# Reading a nanobody interface, change by change

The starting design is a 118-residue nanobody modelled against a putative Se/S carrier protein-like domain-containing protein from Eubacteriales.

Target sequence: MSYMEEYGLIAFSSRQHAIHFSDILKLAGCPVQLVSTPREISLGCGLSIKFPITLTSKVMKVYERYKHPITGFYHIRRIGNRTQIMRIPC

Starting nanobody: EVQLVESGGGVVQPGRSLRLSCAASGFKINYYFMHWVRQAPGKGLEWIGNINPIGITDYNPSLKSLVTISRDDSTNTLYLQMNSLRAEDTAIYYCAREDLVTGELDYWGKGTLVTVSS

In silico complex, binder last:
Amino acid sequence: MSYMEEYGLIAFSSRQHAIHFSDILKLAGCPVQLVSTPREISLGCGLSIKFPITLTSKVMKVYERYKHPITGFYHIRRIGNRTQIMRIPC
Amino acid sequence: EVQLVESGGGVVQPGRSLRLSCAASGFKINYYFMHWVRQAPGKGLEWIGNINPIGITDYNPSLKSLVTISRDDSTNTLYLQMNSLRAEDTAIYYCAREDLVTGELDYWGKGTLVTVSS
């Protein structure tokens, strides 16, 4: 059976905004993780917030309220050695 | 543990300006929406405005030209600047914290009285 991983990602150009918003999400009860922004998304060294796909609506509601500057919202699926990246409108 | 203490109220002449402070403890004010709300004698609560964690402000449209909300993260203090004060600005002024999950104002200070009188 093929390996599959699926998660949400918020990409940032500012490390300070990424760290700040990740702390806010954790305080709101969202178990998120700071990760390096995937090269397919970022042209440089950036931070992103990785979150369980099941929390997408809650994470987006907090974002809509807080409005930290972001590069974008993404839905990421890794199937075997392939990566599918979908940008989510926000 | 979570505490909000307003200060800077008092008697002030019409047309003058006044700056109120709200000292917060037990949490960092730049992680929450922070609000100013006032209550005139015998009246209901009137929302003045808020400031979000990244410093963006939003105001009651009827008060927008008269007030400015700011924050000093290093002192964990919220401010309300009020200009061109009038008798109708006489009220108890409260600062309040917005809960991250429910969006309700969960912690309030005791308030500071501003009286605009000659």

Numbering runs sequentially along each chain, not by an antibody scheme. The nanobody sets its three binding loops, the CDRs, against a mostly helical surface. In CDR1, N30 and Y31 meet target H20, with Y31 also reaching D23 and L27, while F33 lies against target R65 and Y66. In CDR2, N52, P53 and I54 cover target I24, Y66 and H68. In CDR3, E98 forms a salt bridge with target R65, L100 rests on target L27 and Y66, and V101 touches target A28.

All structures and binding effects here are computed, not measured. Each mutant is compared with the reference, the best design so far.

## 1. Y31L

Binder Y31 lies against target H20, D23 and L27 and hydrogen-bonds to D23. In the prediction, changing it to leucine seems to hurt binding.

L31 touches target I24 and L27, and binder Y32 also reaches L27. These nonpolar contacts probably fail to repay the loss of H20 and D23 in this setting. Tyrosine stays.

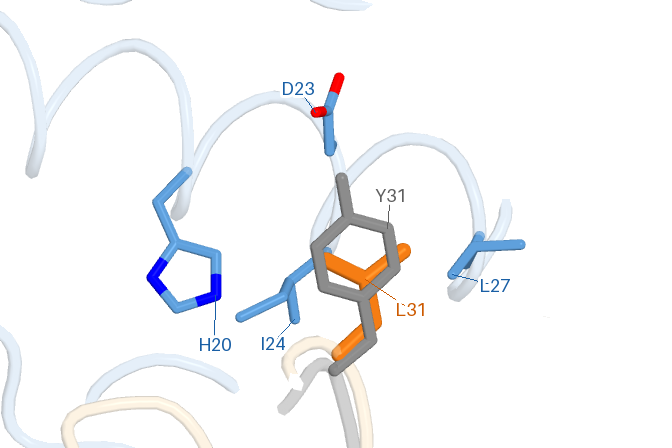
Y31L beside target H20, D23, I24 and L27, with the old side chain gray, the new one orange and target residues blue. Each close-up shows one of several predicted models, with close polar atoms joined by dashes; the text goes by what most predictions agree on, which may be fewer bonds.

## 2. I54V

Binder I54 rests on H68, in a target loop. When I54V is introduced into the reference, predicted binding is weakened.

Valine still touches H68, so the contacts alone do not explain the loss. Being one carbon smaller, it may fill the space less well. Isoleucine stays.

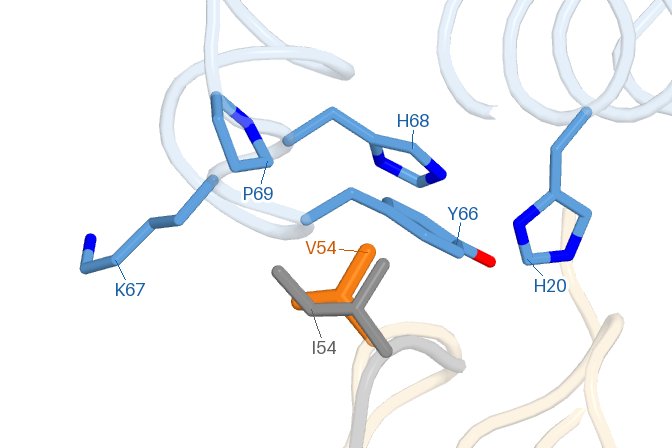
I54V beside target H20, Y66, K67, H68 and P69.

## 3. F33K

The ring of binder F33 sits against target R65 and Y66. Under F33K, the computed affinity moves downward.

Lysine keeps Y66 and hydrogen-bonds to the backbone of R65, but no longer packs against that arginine. The lost packing, perhaps with repulsion between positive charges, is a likely cost. The change is dropped.

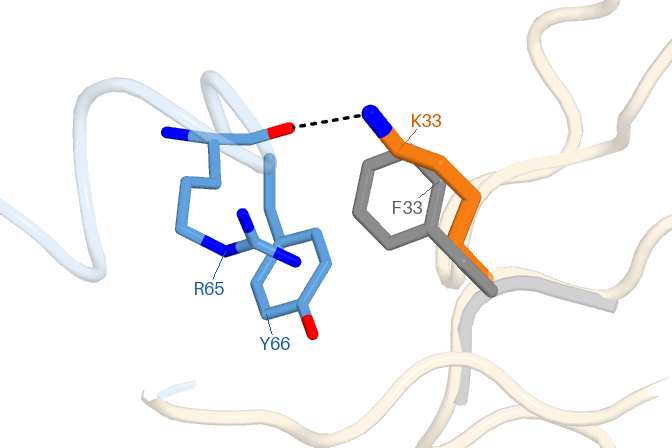
F33K beside target R65 and Y66.

## 4. N30Q

Binder N30 makes a backbone hydrogen bond with target H20. Carrying N30Q, the nanobody is predicted to bind like the reference.

The bond persists, as is reasonable for a main-chain interaction. Binder Y31 adds a backbone hydrogen bond to target Y66 without evident benefit, and the reference stands.

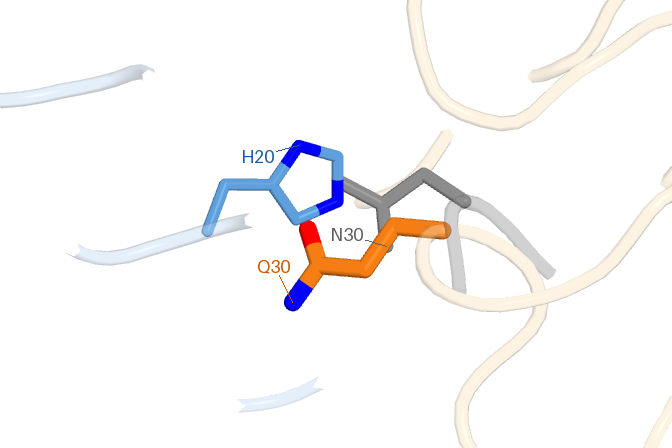
N30Q beside target H20.

## 5. Y31F, Y32V, I54V and L100Y

Binder Y31 covers target H20, D23 and L27, Y32 grazes Y66, I54 meets H68, and L100 meets L27 and Y66. With these four changes, the complex is expected to form far less readily.

The mutant cannot be placed reliably and is set aside. I54V is unfavorable alone, but its share of this loss is unknown.

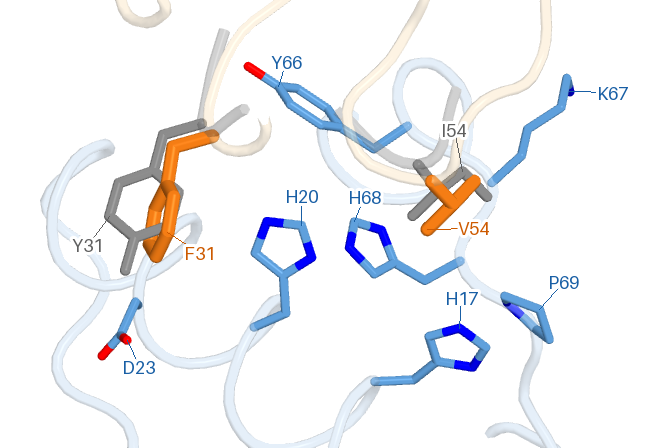
Y31F and I54V among target residues including H20, D23, Y66 and H68.

## 6. Y31Q, N52F, I54A and L100I

Binder Y31 hydrogen-bonds to target D23, and N52 to the backbone of target Y66. Binder I54 touches H68, and L100 touches L27 and Y66. In the model, this combination seems to hurt binding badly.

No dependable arrangement emerges. Losing the original hydrogen-bonding groups may contribute, but no single change can be blamed, and the set is dropped.

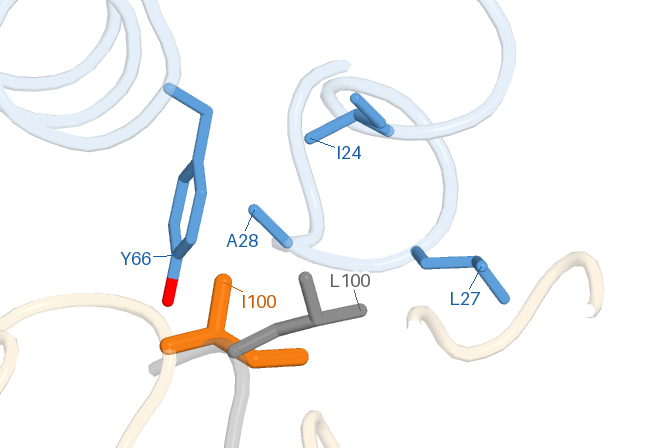
L100I, one of this mutant's changes, beside target I24, L27, A28 and Y66.

## 7. Y32S, F33H, I54F and L100E

Binder F33, L100 and, faintly, Y32 all meet target Y66, while I54 meets target H68. When these changes enter the reference, predicted binding is greatly weakened.

The new contacts are uncertain. A charged glutamate near target L27 could be costly, although this mutant does not isolate that effect. The starting design remains the reference.

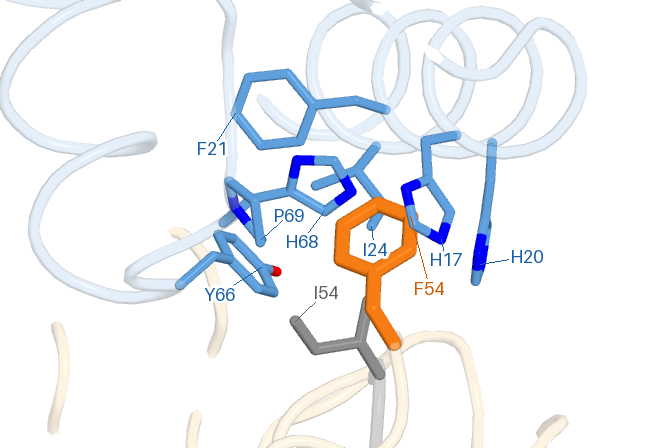
I54F among target residues including H20, F21, Y66 and H68.

## 8. L100I

Binder L100, in CDR3, leans on target L27 and Y66. Under L100I alone, the computed affinity moves sharply upward.

Isoleucine keeps both partners and adds target I24, A28 and V62, while binder Y32 settles against L27. Leucine and isoleucine are isomers, so shape is the likely explanation: branching nearer the backbone seems to suit this hydrophobic patch. This mutant becomes the reference.

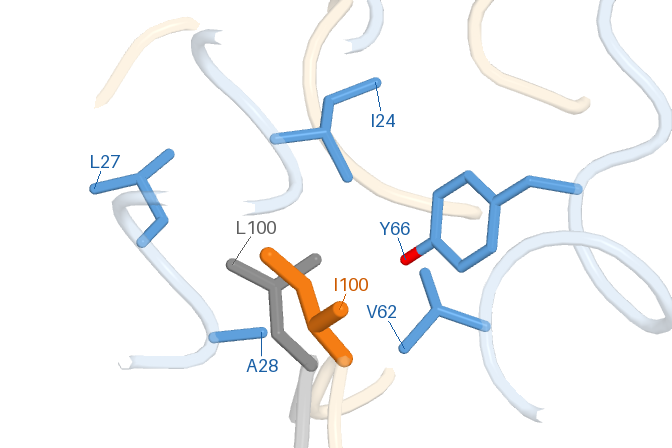
L100I beside target I24, L27, A28, V62 and Y66.

## 9. I54Y

Binder I54 contacts target H68. Carrying I54Y, the nanobody is predicted to bind far worse than the reference.

Tyrosine reaches target H20, H68 and P69 and hydrogen-bonds to H68. Binder Y31 gains a backbone hydrogen bond to target Y66, but binder P53 loses target I24. The bulky ring may displace its neighbors, so added contacts need not mean a better fit. The change is dropped.

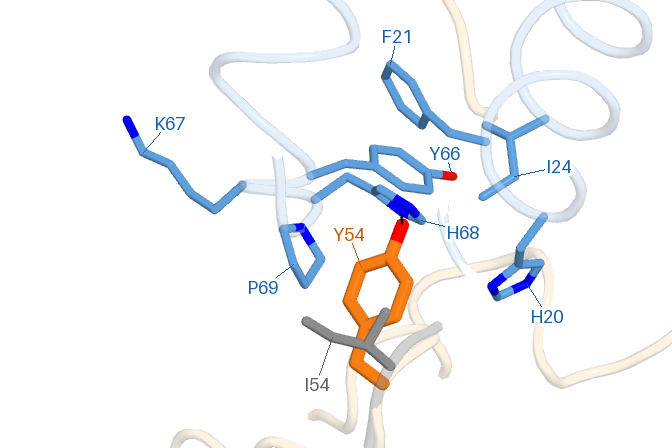
I54Y among target residues including H20, I24, H68 and P69.

## 10. I54L

Binder I54, against target H68, now changes to its isomer. With I54L, the complex is expected to form more readily.

Leucine keeps H68, and binder V101 gains target K58. A small adjustment in how the nanobody sits may account for the gain. The reference now carries L54 and I100.

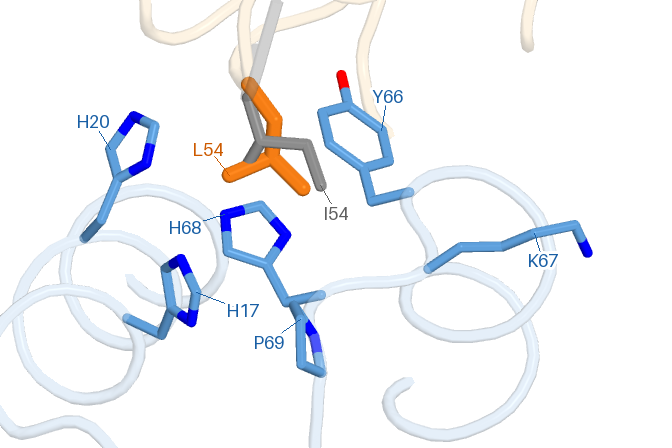
I54L among target residues including H20, Y66, H68 and P69.

## 11. Y31P, Y32S, N50S and E98A

Binder Y31 now covers target H20, D23, I24 and L27, and Y32 touches L27. Binder N50 grazes target R65, the salt-bridge partner of E98. In the prediction, these changes seem to hurt binding severely.

The mutant has no trustworthy placement. Alanine cannot make the salt bridge, and proline may distort CDR1, but their effects are not separable. None of the changes is kept.

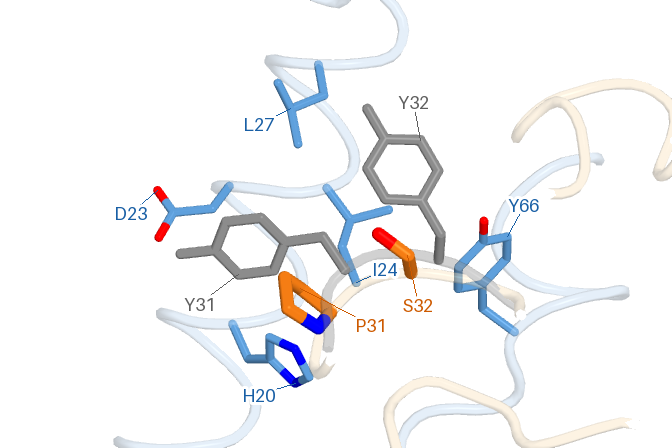
Y31P and Y32S, with the mutant laid onto the earlier design's pose, beside target H20, D23, I24, L27 and Y66.

## 12. G103E

Binder G103, in CDR3, has no lasting contact with the target. When G103E is introduced, predicted binding is left essentially unchanged.

Glutamate lies against target R65. That arginine already pairs with binder E98, which may be why another acid adds little. Glycine stays.

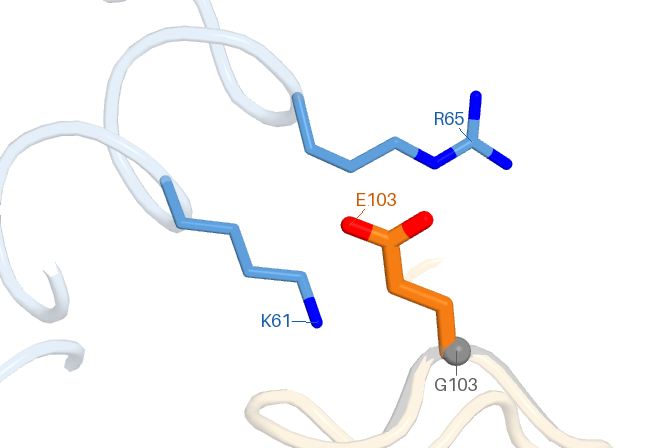
G103E beside target K61 and R65.

## 13. Y31L

In the current reference, binder Y31 touches target H20, D23, I24 and L27 and hydrogen-bonds to D23. Under Y31L, the computed affinity hardly moves.

Leucine loses H20 and the hydrogen bond but retains the other contacts. Unlike in mutant 1, it touches D23, and the interface with I100 and L54 may better absorb the change. Tyrosine is retained.

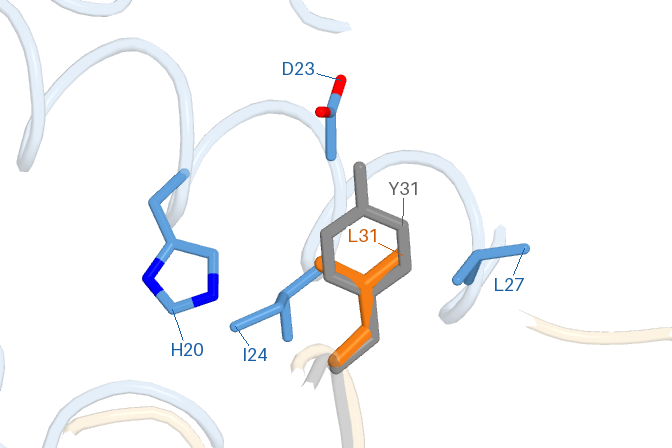
Y31L beside target H20, D23, I24 and L27.

## 14. Y31L, F33Y, P53L and T57A

Binder Y31 lies along the target helix from H20 to L27, F33 meets R65 and Y66, and P53 meets I24 and Y66. Binder T57 has no steady partner. Carrying all four changes, the nanobody is predicted to bind far worse than the reference.

Its position on the target is unresolved. Since Y31L alone is tolerated here, the other changes or their combination with it probably cause the loss. The set is dropped.

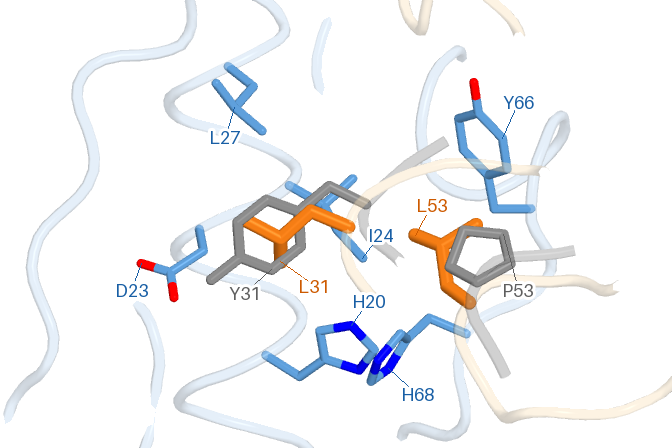
Y31L and P53L beside target H20, D23, I24, L27, Y66 and H68.

## 15. F33L

Binder F33 spans target R65 and Y66. With F33L, the complex is expected to form much less readily.

Leucine keeps only Y66, and a new backbone hydrogen bond from binder I100 to R65 does not compensate. As with lysine, lost packing against R65 is a plausible cause. The reference stands.

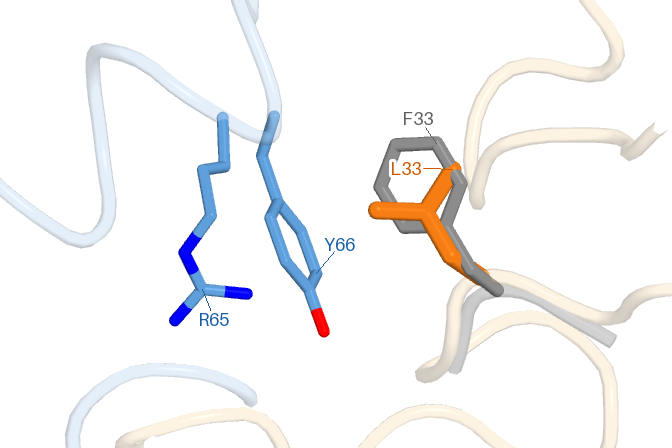
F33L beside target R65 and Y66.

## 16. Y31P

Binder Y31 covers target H20, D23, I24 and L27. In the model, Y31P alone seems to hurt binding greatly.

Proline keeps only L27 and adds a backbone hydrogen bond to target Y66. Elsewhere, binder Y32, P53 and I100 lose target L27, I24 and V62, respectively. Losses across all three loops suggest that proline's constrained backbone shifts the whole fit. The change is dropped.

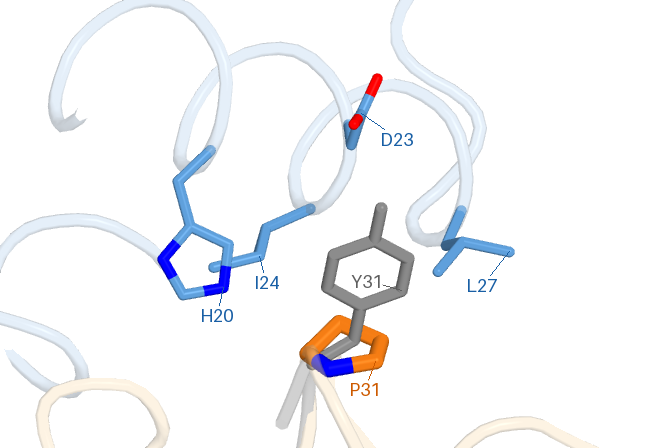
Y31P beside target H20, D23, I24 and L27.

## 17. K28S, N30R, F33I and N52S

Binder K28 has no steady partner, N30 bonds through the backbone with target H20, F33 covers target R65 and Y66, and N52 now only brushes Y66. When these changes are introduced together, predicted binding is improved.

R30 keeps the backbone bond and also rests against H20, while I33 holds both R65 and Y66. S28 and S52 make no lasting contact, and binder P53 loses target I24. The added H20 packing may help, but no change can be credited alone. All four enter the reference.

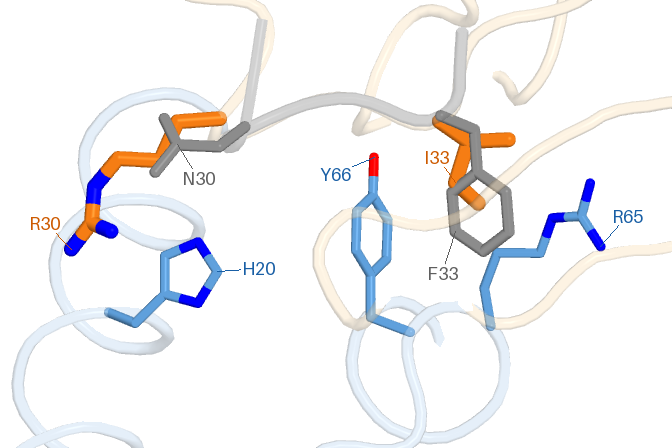
F33I and N30R beside target H20, R65 and Y66.

## 18. L54I

Binder L54 rests on target H68. Under L54I, the computed affinity stays about level.

Isoleucine keeps H68, and binder P53 regains target I24. Leucine's advantage in mutant 10 thus appears to depend on the surrounding residues. Leucine stays.

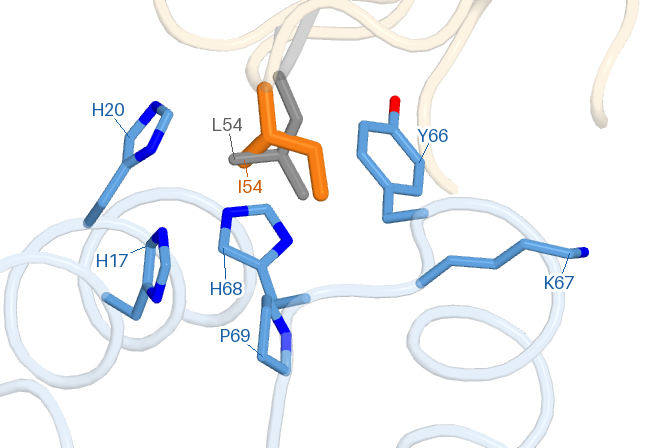
L54I among target residues including H20, Y66, H68 and P69.

## The final design and what the target wants

The best design is mutant 17, predicted to bind far better than the start, with a confidently modelled interface. It carries K28S, N30R, F33I, N52S, I54L and L100I.

Final nanobody: EVQLVESGGGVVQPGRSLRLSCAASGFSIRYYIMHWVRQAPGKGLEWIGNISPLGITDYNPSLKSLVTISRDDSTNTLYLQMNSLRAEDTAIYYCAREDIVTGELDYWGKGTLVTVSS

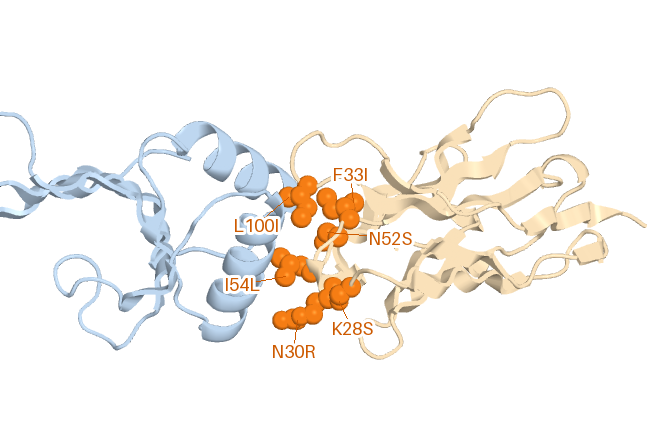
The final complex, with the target pale blue, the binder pale orange and side chains that differ from the start as orange spheres.

The predictions most clearly favor isoleucine at binder position 100, filling the patch formed by target I24, L27, A28, V62 and Y66. At position 54, they favor leucine or isoleucine against target H68, over smaller valine or bulky tyrosine. Position 33 appears to need a nonpolar side chain that packs against both target R65 and Y66, as phenylalanine does and as isoleucine does in the final combination.

At position 31, the predictions favor tyrosine along the target helix from H20 to L27. Its hydrogen bond to D23 is absent from the final model, and leucine is tolerated in one setting, so coverage may matter more than that bond. Binder R30 on target H20, P53 on Y66, E98 paired with R65, and V101 on A28 and K58 complete the interface, although their individual contributions are not isolated.

The predictions argue against proline at 31, lysine or leucine at 33, and most attempts to replace several contact residues at once. On this surface, they favor well-fitted nonpolar side chains over added bulk or extra hydrogen bonds.